The target is a phage protein.

Target sequence: MFRIIFPNTWYVDHHGTPCRILRSTHNKVHYIRKGRTCIASMFRFNHDFEPVNKADADRIAEEIETAEHIKKLRAIRRK

Starting antibody Fv, numbered sequentially along each chain (H: heavy, L: light): VH: QVQLQQPGAEVVKPGASVRLSCKASGYIFTLSIINWVKQRPGQGLEWIGNINLRNGKINHNEKFKSKATLTADTSSSTAYMQLSSLTSDDSAVYYCARSRERSGKFIYWGQGTTLTVSS VL: DVQMTQSPASLSVSVGETVTITCRASENINKDLAWYQQKQGKSPQLLVYAASLLEAGVPSRFSGSGSGTQYSLKINSLQSEDFGSYYCQHYKNGLSTFGSGTKLEIK

Predicted complex (target, then binder):
């Protein structure tokens, strides 16, 4: 459970969403998730997040972005 | 998002074997641990065992060690559980559920396969 | 082998009441404990994990607490959609055991 959390490293949360670390303190981790700045307690971070390499994070982010774009196109067509 | 897909029902004869499947969708399949859970009608949940898809490690509930065989095929993102020497006691809903190496909570659940062992 | 003792087996309560369900582990499980809700005919759904962390989308009237061998799930101001079955689960050391369940019924 004791690991060094470096800025600009990549993780996935327990839902599989890629997150990029901004900074950490002794009790909190600040990160970007789906383009938004988020904060997790160190306790939640240690239980939910697993490291991934940047290539995998980028591929997952692209898949999420594509799926969201398709949803938007389908919603427009239904109007 | 990871979704777990299971066939809805299986009907088999006593003494036979059956292989239940659990197909995961999502890029992070190899970061997953697939758990199997039994629930007889009107009864509680029983953990059967799991398989770590990164390294192939298997853990069993001792009760099911001789009954259930867990495997996976990473190329198809599918986990399997084979149940052998089926009896009426094996009639139940069988769920697959996903956990992670860092913690064993079950984040995503399949819809369950209803297994009926009938002569 | 870790055993989980869940109580009560059932509760009959009214909307708006507060409910507490407990689980005792046969050994220290270091907060590797989750709570699940199961509606009839449906898969279980994660409510609480790590003893006290609320899963995304779960209403704040649910809370978990405990450490060591003693754990609780509390439901404040019970709503009609909260009726169903509840299970605790330890997940220590890559193994798992469920409690026997608590059926929560409308009085």
């Amino acid at each position: 459970m004791f690991r060094i959390i470096f800025p600009n490293t990549w993780y996935v949360d327990h839902h599989g969403t890629p997150c990029r670390i901004l900074r950490s303190t002794h009790n909190k981790v600040h990160y970007i998730r789906k383009g938004r700045t988020c904060i997790a307690s160190m306790f939640r971070f240690n239980h939910d997040f697993e490291p991934v390499n940047k290539a995998d994070a980028d591929r997952i982010a692209e898949e999420i972005e594509t799926a969201e774009h398709i949803k938007k196109l389908r919603a427009i067509r239904r109007k | 998002q990871v979704q777990l897909q299971q066939p809805g029902a299986e009907v088999v004869k006593p003494g036979a074997s059956v292989r239940l499947s659990c197909k995961a969708s999502g890029y992070i399949f190899t970061l997953s641990i697939i758990n199997w859970v039994k629930q007889r009608p009107g009864q509680g949940l029983e953990w059967i065992g799991n398989i770590n898809l990164r390294n192939g490690k298997i853990n069993h509930n001792e009760k099911f060690k001789s009954k259930a065989t867990l495997t996976a095929d990473t190329s198809s993102s599918t986990a399997y559980m084979q149940l052998s020497s089926l009896t009426s006691d094996d009639s139940a809903v069988y769920y697959c559920a996903r956990s992670r190496e860092r913690s064993g909570k079950f984040i995503y659940w399949g819809q369950g396969t209803t297994l009926t062992v009938s002569s | 082998d870790v055993q989980m003792t869940q109580s009560p087996a059932s509760l009959s309560v009214s909307v708006g009441e507060t409910v507490t369900i407990t689980c005792r582990a046969s050994e220290n499980i270091n907060k590797d404990l989750a709570w699940y809700q199961q509606k009839q005919g449906k898969s279980p759904q994660l409510l609480v994990y790590a003893a006290s962390l609320l899963e995304a989308g779960v209403p704040s009237r649910f809370s978990g607490s405990g450490s060591g061998t003693q754990y609780s799930l509390k439901i404040n101001s019970l709503q009609s959609e909260d009726f169903g079955s509840y299970y605790c689960q330890h997940y220590k050391n890559g193994l798992s055991t469920f409690g026997s369940g608590t059926k929560l019924e409308i009085k």

All structures and binding changes here are computed predictions, not measurements.

## Variant 1

The swaps are H:Y27R in CDR-H1 and H:I107M and H:Y108R in CDR-H3. The old side chains rest against the target: H:Y27 on R59 and I60, H:I107 on H14, and H:Y108 on H15. The predicted result is a loss in binding relative to the starting design, which remains the template. The complex cannot be modelled reliably, and no single swap can be blamed.

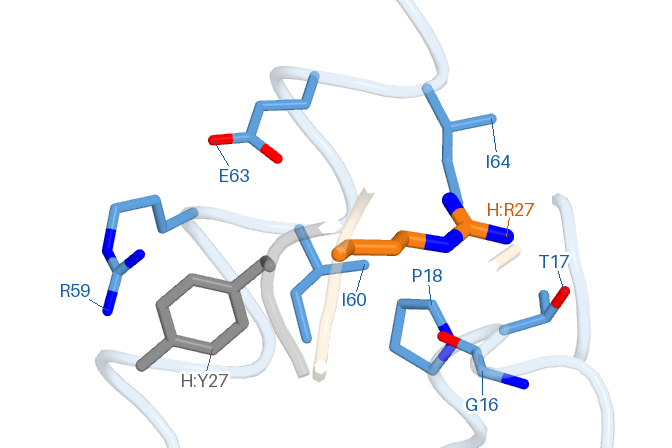
H:Y27R overlaid on the template's pose near target R59, I60 and E63, with the old side chain gray, the new one orange and target residues blue. The close-ups each come from a single predicted structure, whose polar contacts are dashed; the discussion ignores those that don't recur across predictions.

## Variant 2

H:E101R and H:I107S both change CDR-H3, where the backbone of H:E101 hydrogen-bonds to target E50 and H:I107 leans on target H14. The pair is predicted to reduce affinity and is dropped. The binding geometry is uncertain, though serine plausibly offers H14 too little nonpolar surface.

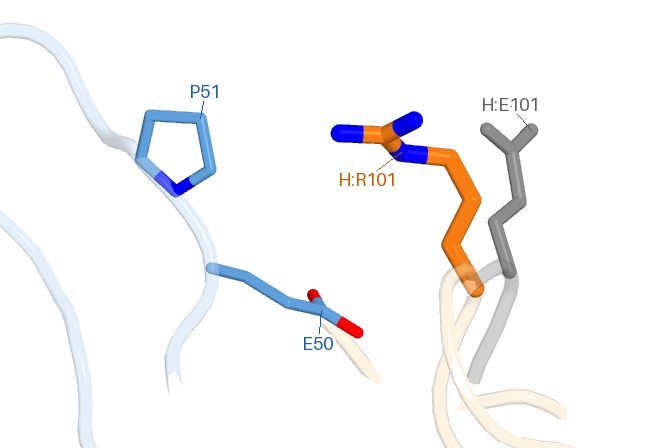
H:E101R beside target E50 and P51.

## Variant 3

H:Y27R, again replacing the ring against target R59 and I60, is paired with L:Y49D. The framework residue L:Y49 lies against target H14 and D48 and hydrogen-bonds to D48. Predicted affinity sinks far below the template's. No dependable pose emerges, but both swaps put a charge near a like one on the target, arginine by R59 and aspartate by D48, so repulsion may contribute.

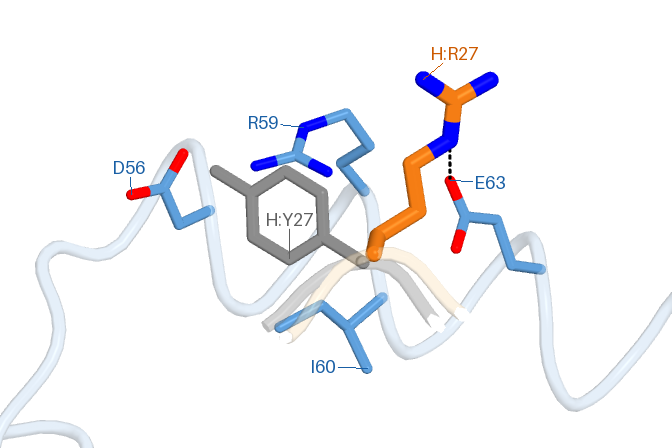
H:Y27R with target D56, R59, I60 and E63.

## Variant 4

This variant combines H:R100Q in CDR-H3, L:D32F in CDR-L1 and L:K92D in CDR-L3. H:R100 forms a salt bridge with target E50 and a hydrogen bond to the target's D13 backbone. L:D32 only grazes target H47, and L:K92 makes no lasting contact. The prediction for binding is favorable, and this becomes the template.

H:Q100 lies against target H14 and E50 and hydrogen-bonds to the D48 backbone. L:F32 settles against H47, while L:D92 makes no lasting contact either. The new packing may outweigh the lost salt bridge, although the credit cannot be divided among the swaps.

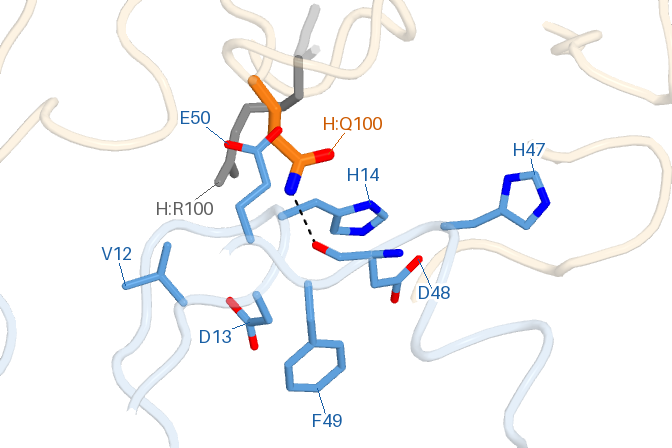
H:R100Q with target D13, H14, D48 and E50.

## Variant 5

The swaps are H:G26A, H:L31P and L:Y49E. In CDR-H1, H:G26 brushes target E63 and H:L31 touches target H14 and H15, while L:Y49 holds H14 and D48. With these changes, modelled binding is severely compromised, and the template stays. There is no trustworthy structure to read. Proline may distort the loop, and glutamate may be repelled by D48.

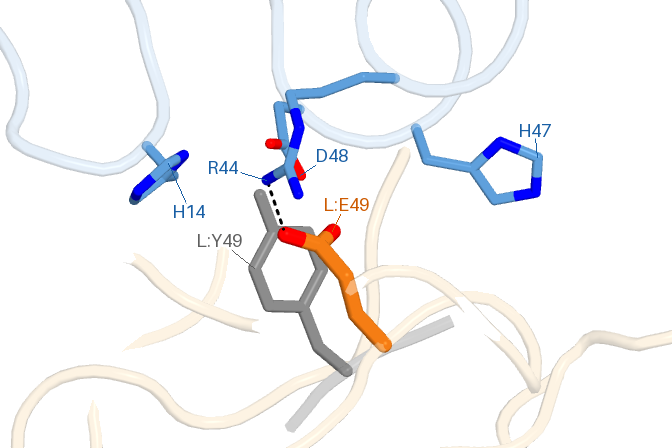
L:Y49E with target H14, R44, H47 and D48.

## Variant 6

H:I28L changes a CDR-H1 residue with no persistent target contact, and L:F32M replaces the ring against target H47. The computed result is a gain in binding, and both swaps enter the template.

H:L28 now reaches target G16, L:M32 keeps the H47 contact, and L:Y49 also meets H47. Leucine's shape may suit the exposed backbone at G16, and an aromatic ring seems unnecessary at L:32.

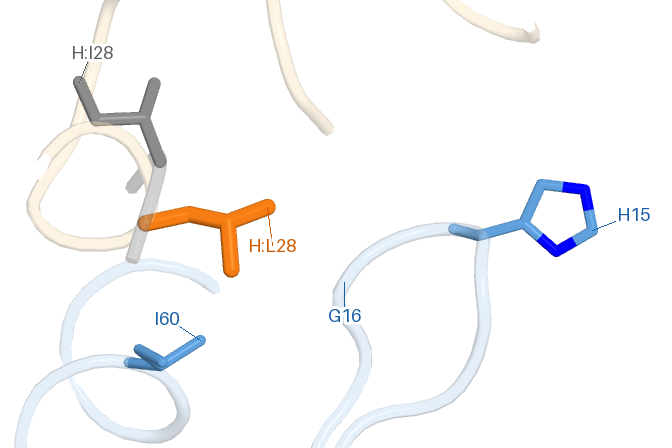
H:I28L near target H15, G16 and I60.

## Variant 7

H:L28I reverts the leucine at target G16, alongside H:Q100Y and H:E101A. H:Q100 touches target H14 and E50 and bonds to the D48 backbone, while H:E101 makes a backbone hydrogen bond to E50. The set is predicted to reduce affinity sharply and is not kept.

H:Y100 still touches H14 and E50 but bonds to the G16 backbone instead. H:A101 hardly reaches E50, and L:Y49 leaves H47. H:I28 contacts G16 and I60, and H:L31 gains target V52 and I60. These added contacts apparently cannot compensate for CDR-H3's looser hold around D48 and E50.

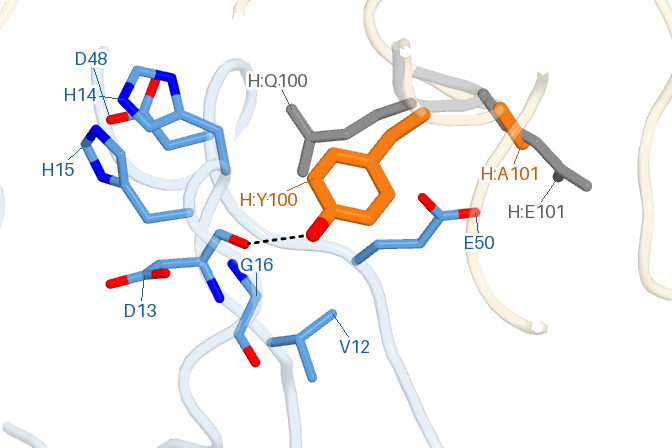
H:Q100Y and H:E101A with target H14, G16, D48 and E50.

## Variant 8

H:Q100M alone replaces the glutamine that sits against target H14 and E50 and bonds to the D48 backbone. Predicted affinity falls below the template's, so glutamine stays.

Methionine spreads across target V12, D13, H14 and E50, but its side chain cannot donate a hydrogen bond, and the link to D48 disappears. H:Y27 also shifts, losing target D56 and R59 and gaining I64. A well-placed polar group seems to matter more at H:100 than broad contact.

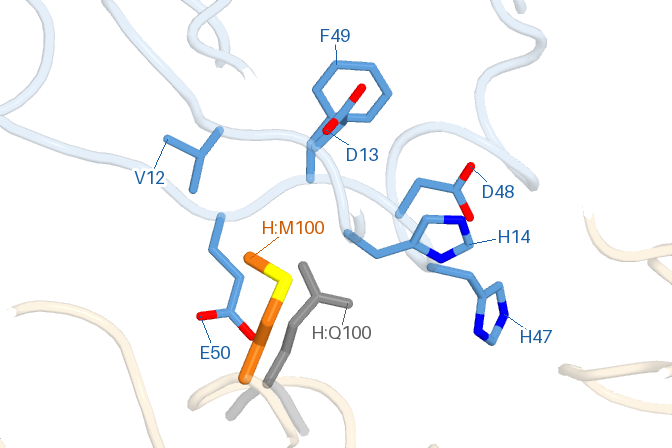
H:Q100M with target V12, D13, H14, D48 and E50.

## Variant 9

H:I107W replaces the isoleucine against target H14. The predicted effect on binding is strongly unfavorable, and the template is unchanged. The variant cannot be placed on the target with confidence. Several binder side chains already surround H14, so tryptophan is probably too bulky.

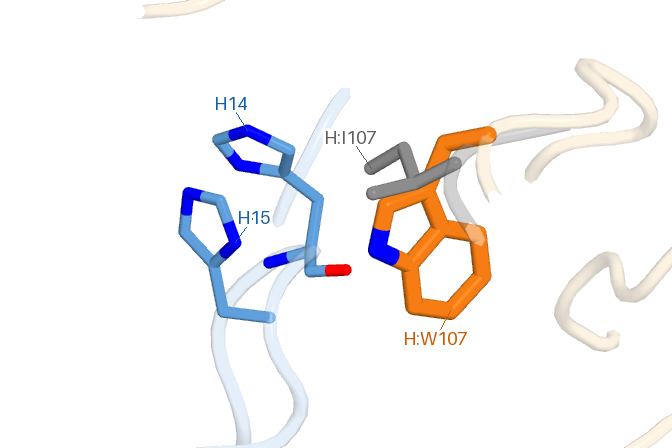
H:I107W next to target H14 and H15.

## Variant 10

H:Y108N replaces a tyrosine that lies along target H15 and hydrogen-bonds to its backbone. Binding is expected to be weakened, so the swap is set aside. Asparagine keeps no stable contact with the target, probably because it is too short to reach H15. H:Y27 again loses target D56 and R59.

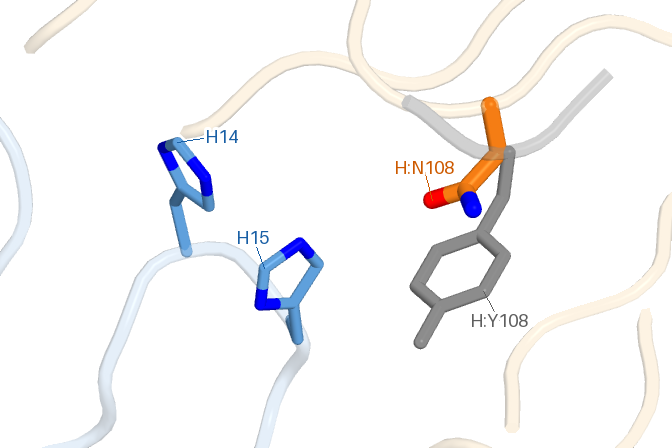
H:Y108N near target H14 and H15.

## Variant 11

H:E101Q removes the charge from the residue whose backbone bonds to target E50. The prediction is a gain in binding over the template, and the swap is carried forward.

H:Q101 keeps the backbone bond and now also rests against E50, likely because a neutral amide avoids the repulsion between two glutamates. Nearby, H:R102 gives up its packing with E50 and its bond to the target's F49 backbone. H:R98 gains a bond to the H14 backbone, but it also does so in variants 8 and 10, so that alone is unlikely to explain the gain.

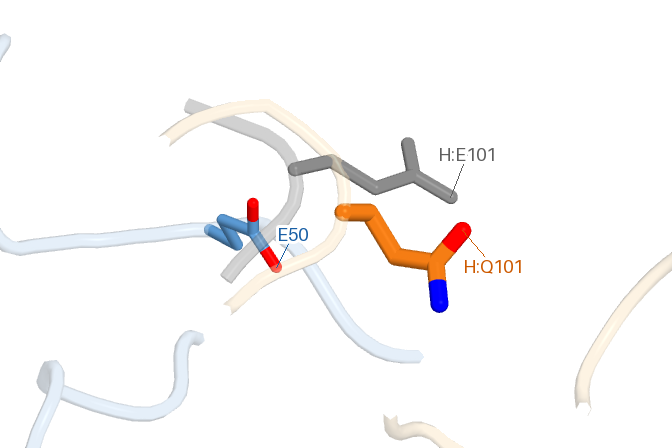
H:E101Q beside target E50.

## Variant 12

The swaps are H:Y27L, H:L28R and L:Y49L. In the template, H:Y27 lies along the target helix at D56, R59 and I60, with hydrogen bonds to D56, R59 and E63. H:L28 touches target G16, and L:Y49 contacts target H14 and D48 and bonds to R44 and D48. The combination is computed to reduce affinity greatly and is dropped. Its pose is unreliable, but leucine can supply neither tyrosine's flat ring nor its hydroxyl, which may matter at both sites.

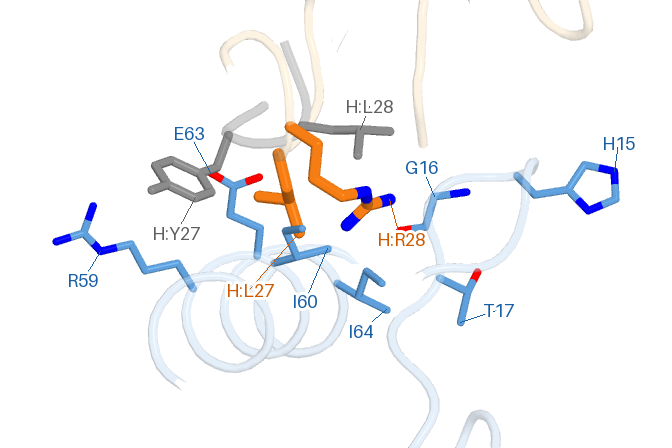
H:Y27L and H:L28R overlaid on the template's pose near target G16, R59, I60 and E63.

## Variant 13

H:S103R and H:I107V both lie in CDR-H3. H:S103 only skims target H47 and E50, and H:I107 sits against target H14. Predicted affinity rises above the template's, and both swaps are adopted.

H:R103 lies along H47 and hydrogen-bonds to the target's N46 backbone, while H:V107 preserves the H14 contact. L:M32 is back against H47, and L:L53 moves off it. Arginine's reach is a plausible source of the gain, though neither swap is tested alone.

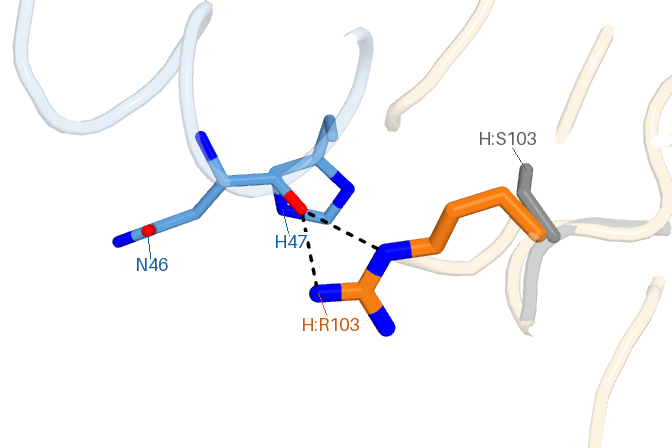
H:S103R with target N46 and H47.

## Variant 14

H:Q101R is paired with L:Y49A. H:Q101 touches and bonds to target E50, while L:Y49 contacts target H14 and D48 and bonds to D48. The call on predicted binding is strongly unfavorable, and the template stands.

H:R101 retains just the backbone bond, forming no salt bridge with E50. L:A49 loses H14 and D48 and only grazes H47. H:K105 gains a salt bridge with D48 but loses its hydrogen bonds to H14 and the H47 backbone. The gap left by tyrosine is a likely cause, though arginine may contribute.

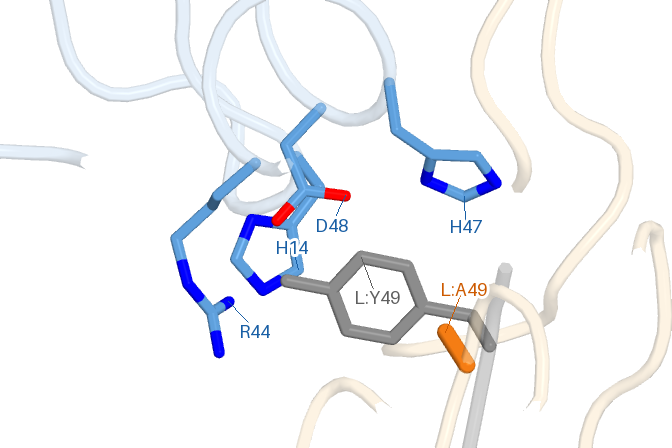
L:Y49A with target H14, R44, H47 and D48.

## Variant 15

L:Y49Q alone replaces the tyrosine that lies against target H14 and D48 and bonds to D48. Modelled binding is heavily compromised, and the swap is not kept.

Glutamine still hydrogen-bonds to D48 but loses the packing against H14 and D48. H:K105 loses its bond to H14, and L:A50 leaves target F43. New hydrogen bonds from H:Y108 to target H15 and L:L54 to target R44 do not make up the difference, suggesting that the ring itself matters.

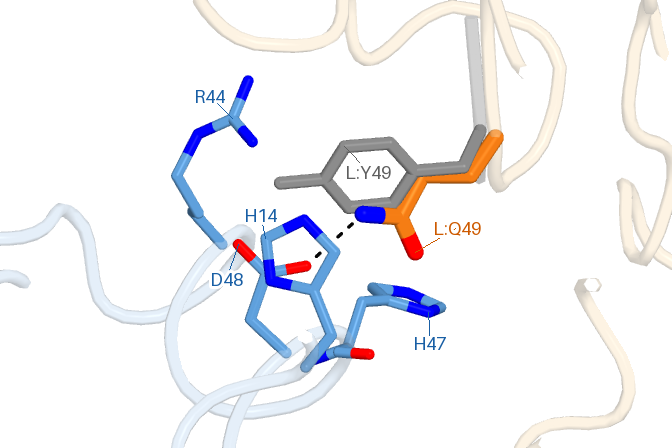
L:Y49Q with target H14, R44, H47 and D48.

## Final design

The best design is variant 13, with a confidently modelled interface and far better predicted binding than the start. It carries H:I28L, H:R100Q, H:E101Q, H:S103R, H:I107V, L:D32M and L:K92D.

Final sequence: VH: QVQLQQPGAEVVKPGASVRLSCKASGYLFTLSIINWVKQRPGQGLEWIGNINLRNGKINHNEKFKSKATLTADTSSSTAYMQLSSLTSDDSAVYYCARSQQRRGKFVYWGQGTTLTVSS VL: DVQMTQSPASLSVSVGETVTITCRASENINKMLAWYQQKQGKSPQLLVYAASLLEAGVPSRFSGSGSGTQYSLKINSLQSEDFGSYYCQHYDNGLSTFGSGTKLEIK

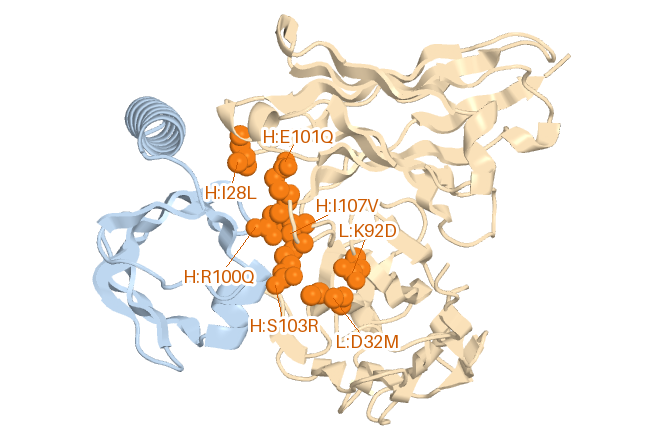
The final complex, with the target pale blue, the binder pale orange and side chains that differ from the start as orange spheres.

## What the target wants

The predictions favor enclosing the target's H14–H15 loop and the nearby H47–E50 stretch. Tyrosine at L:49 spans H14 and D48, and every variant replacing it fares far worse. H:107 suits a compact, branched nonpolar residue, valine or isoleucine, and H:108 suits a tyrosine reaching H15. H:K105 and L:E55 supply hydrogen bonds to this histidine loop but are never varied.

Around target D48 and E50, neutral glutamines are favored at H:100 and H:101. At H47, the preferred design has longer side chains, arginine at H:103 and methionine at L:32. Leucine at H:28 covers target G16, and H:Y27 lies along the D56–E63 helix. Support for these last four comes only from combined swaps.

The predictions argue against losing the ring at L:49, crowding H14 with tryptophan at H:107, shortening H:108, placing an acid at H:101, or trading the amide at H:100 for nonpolar contact.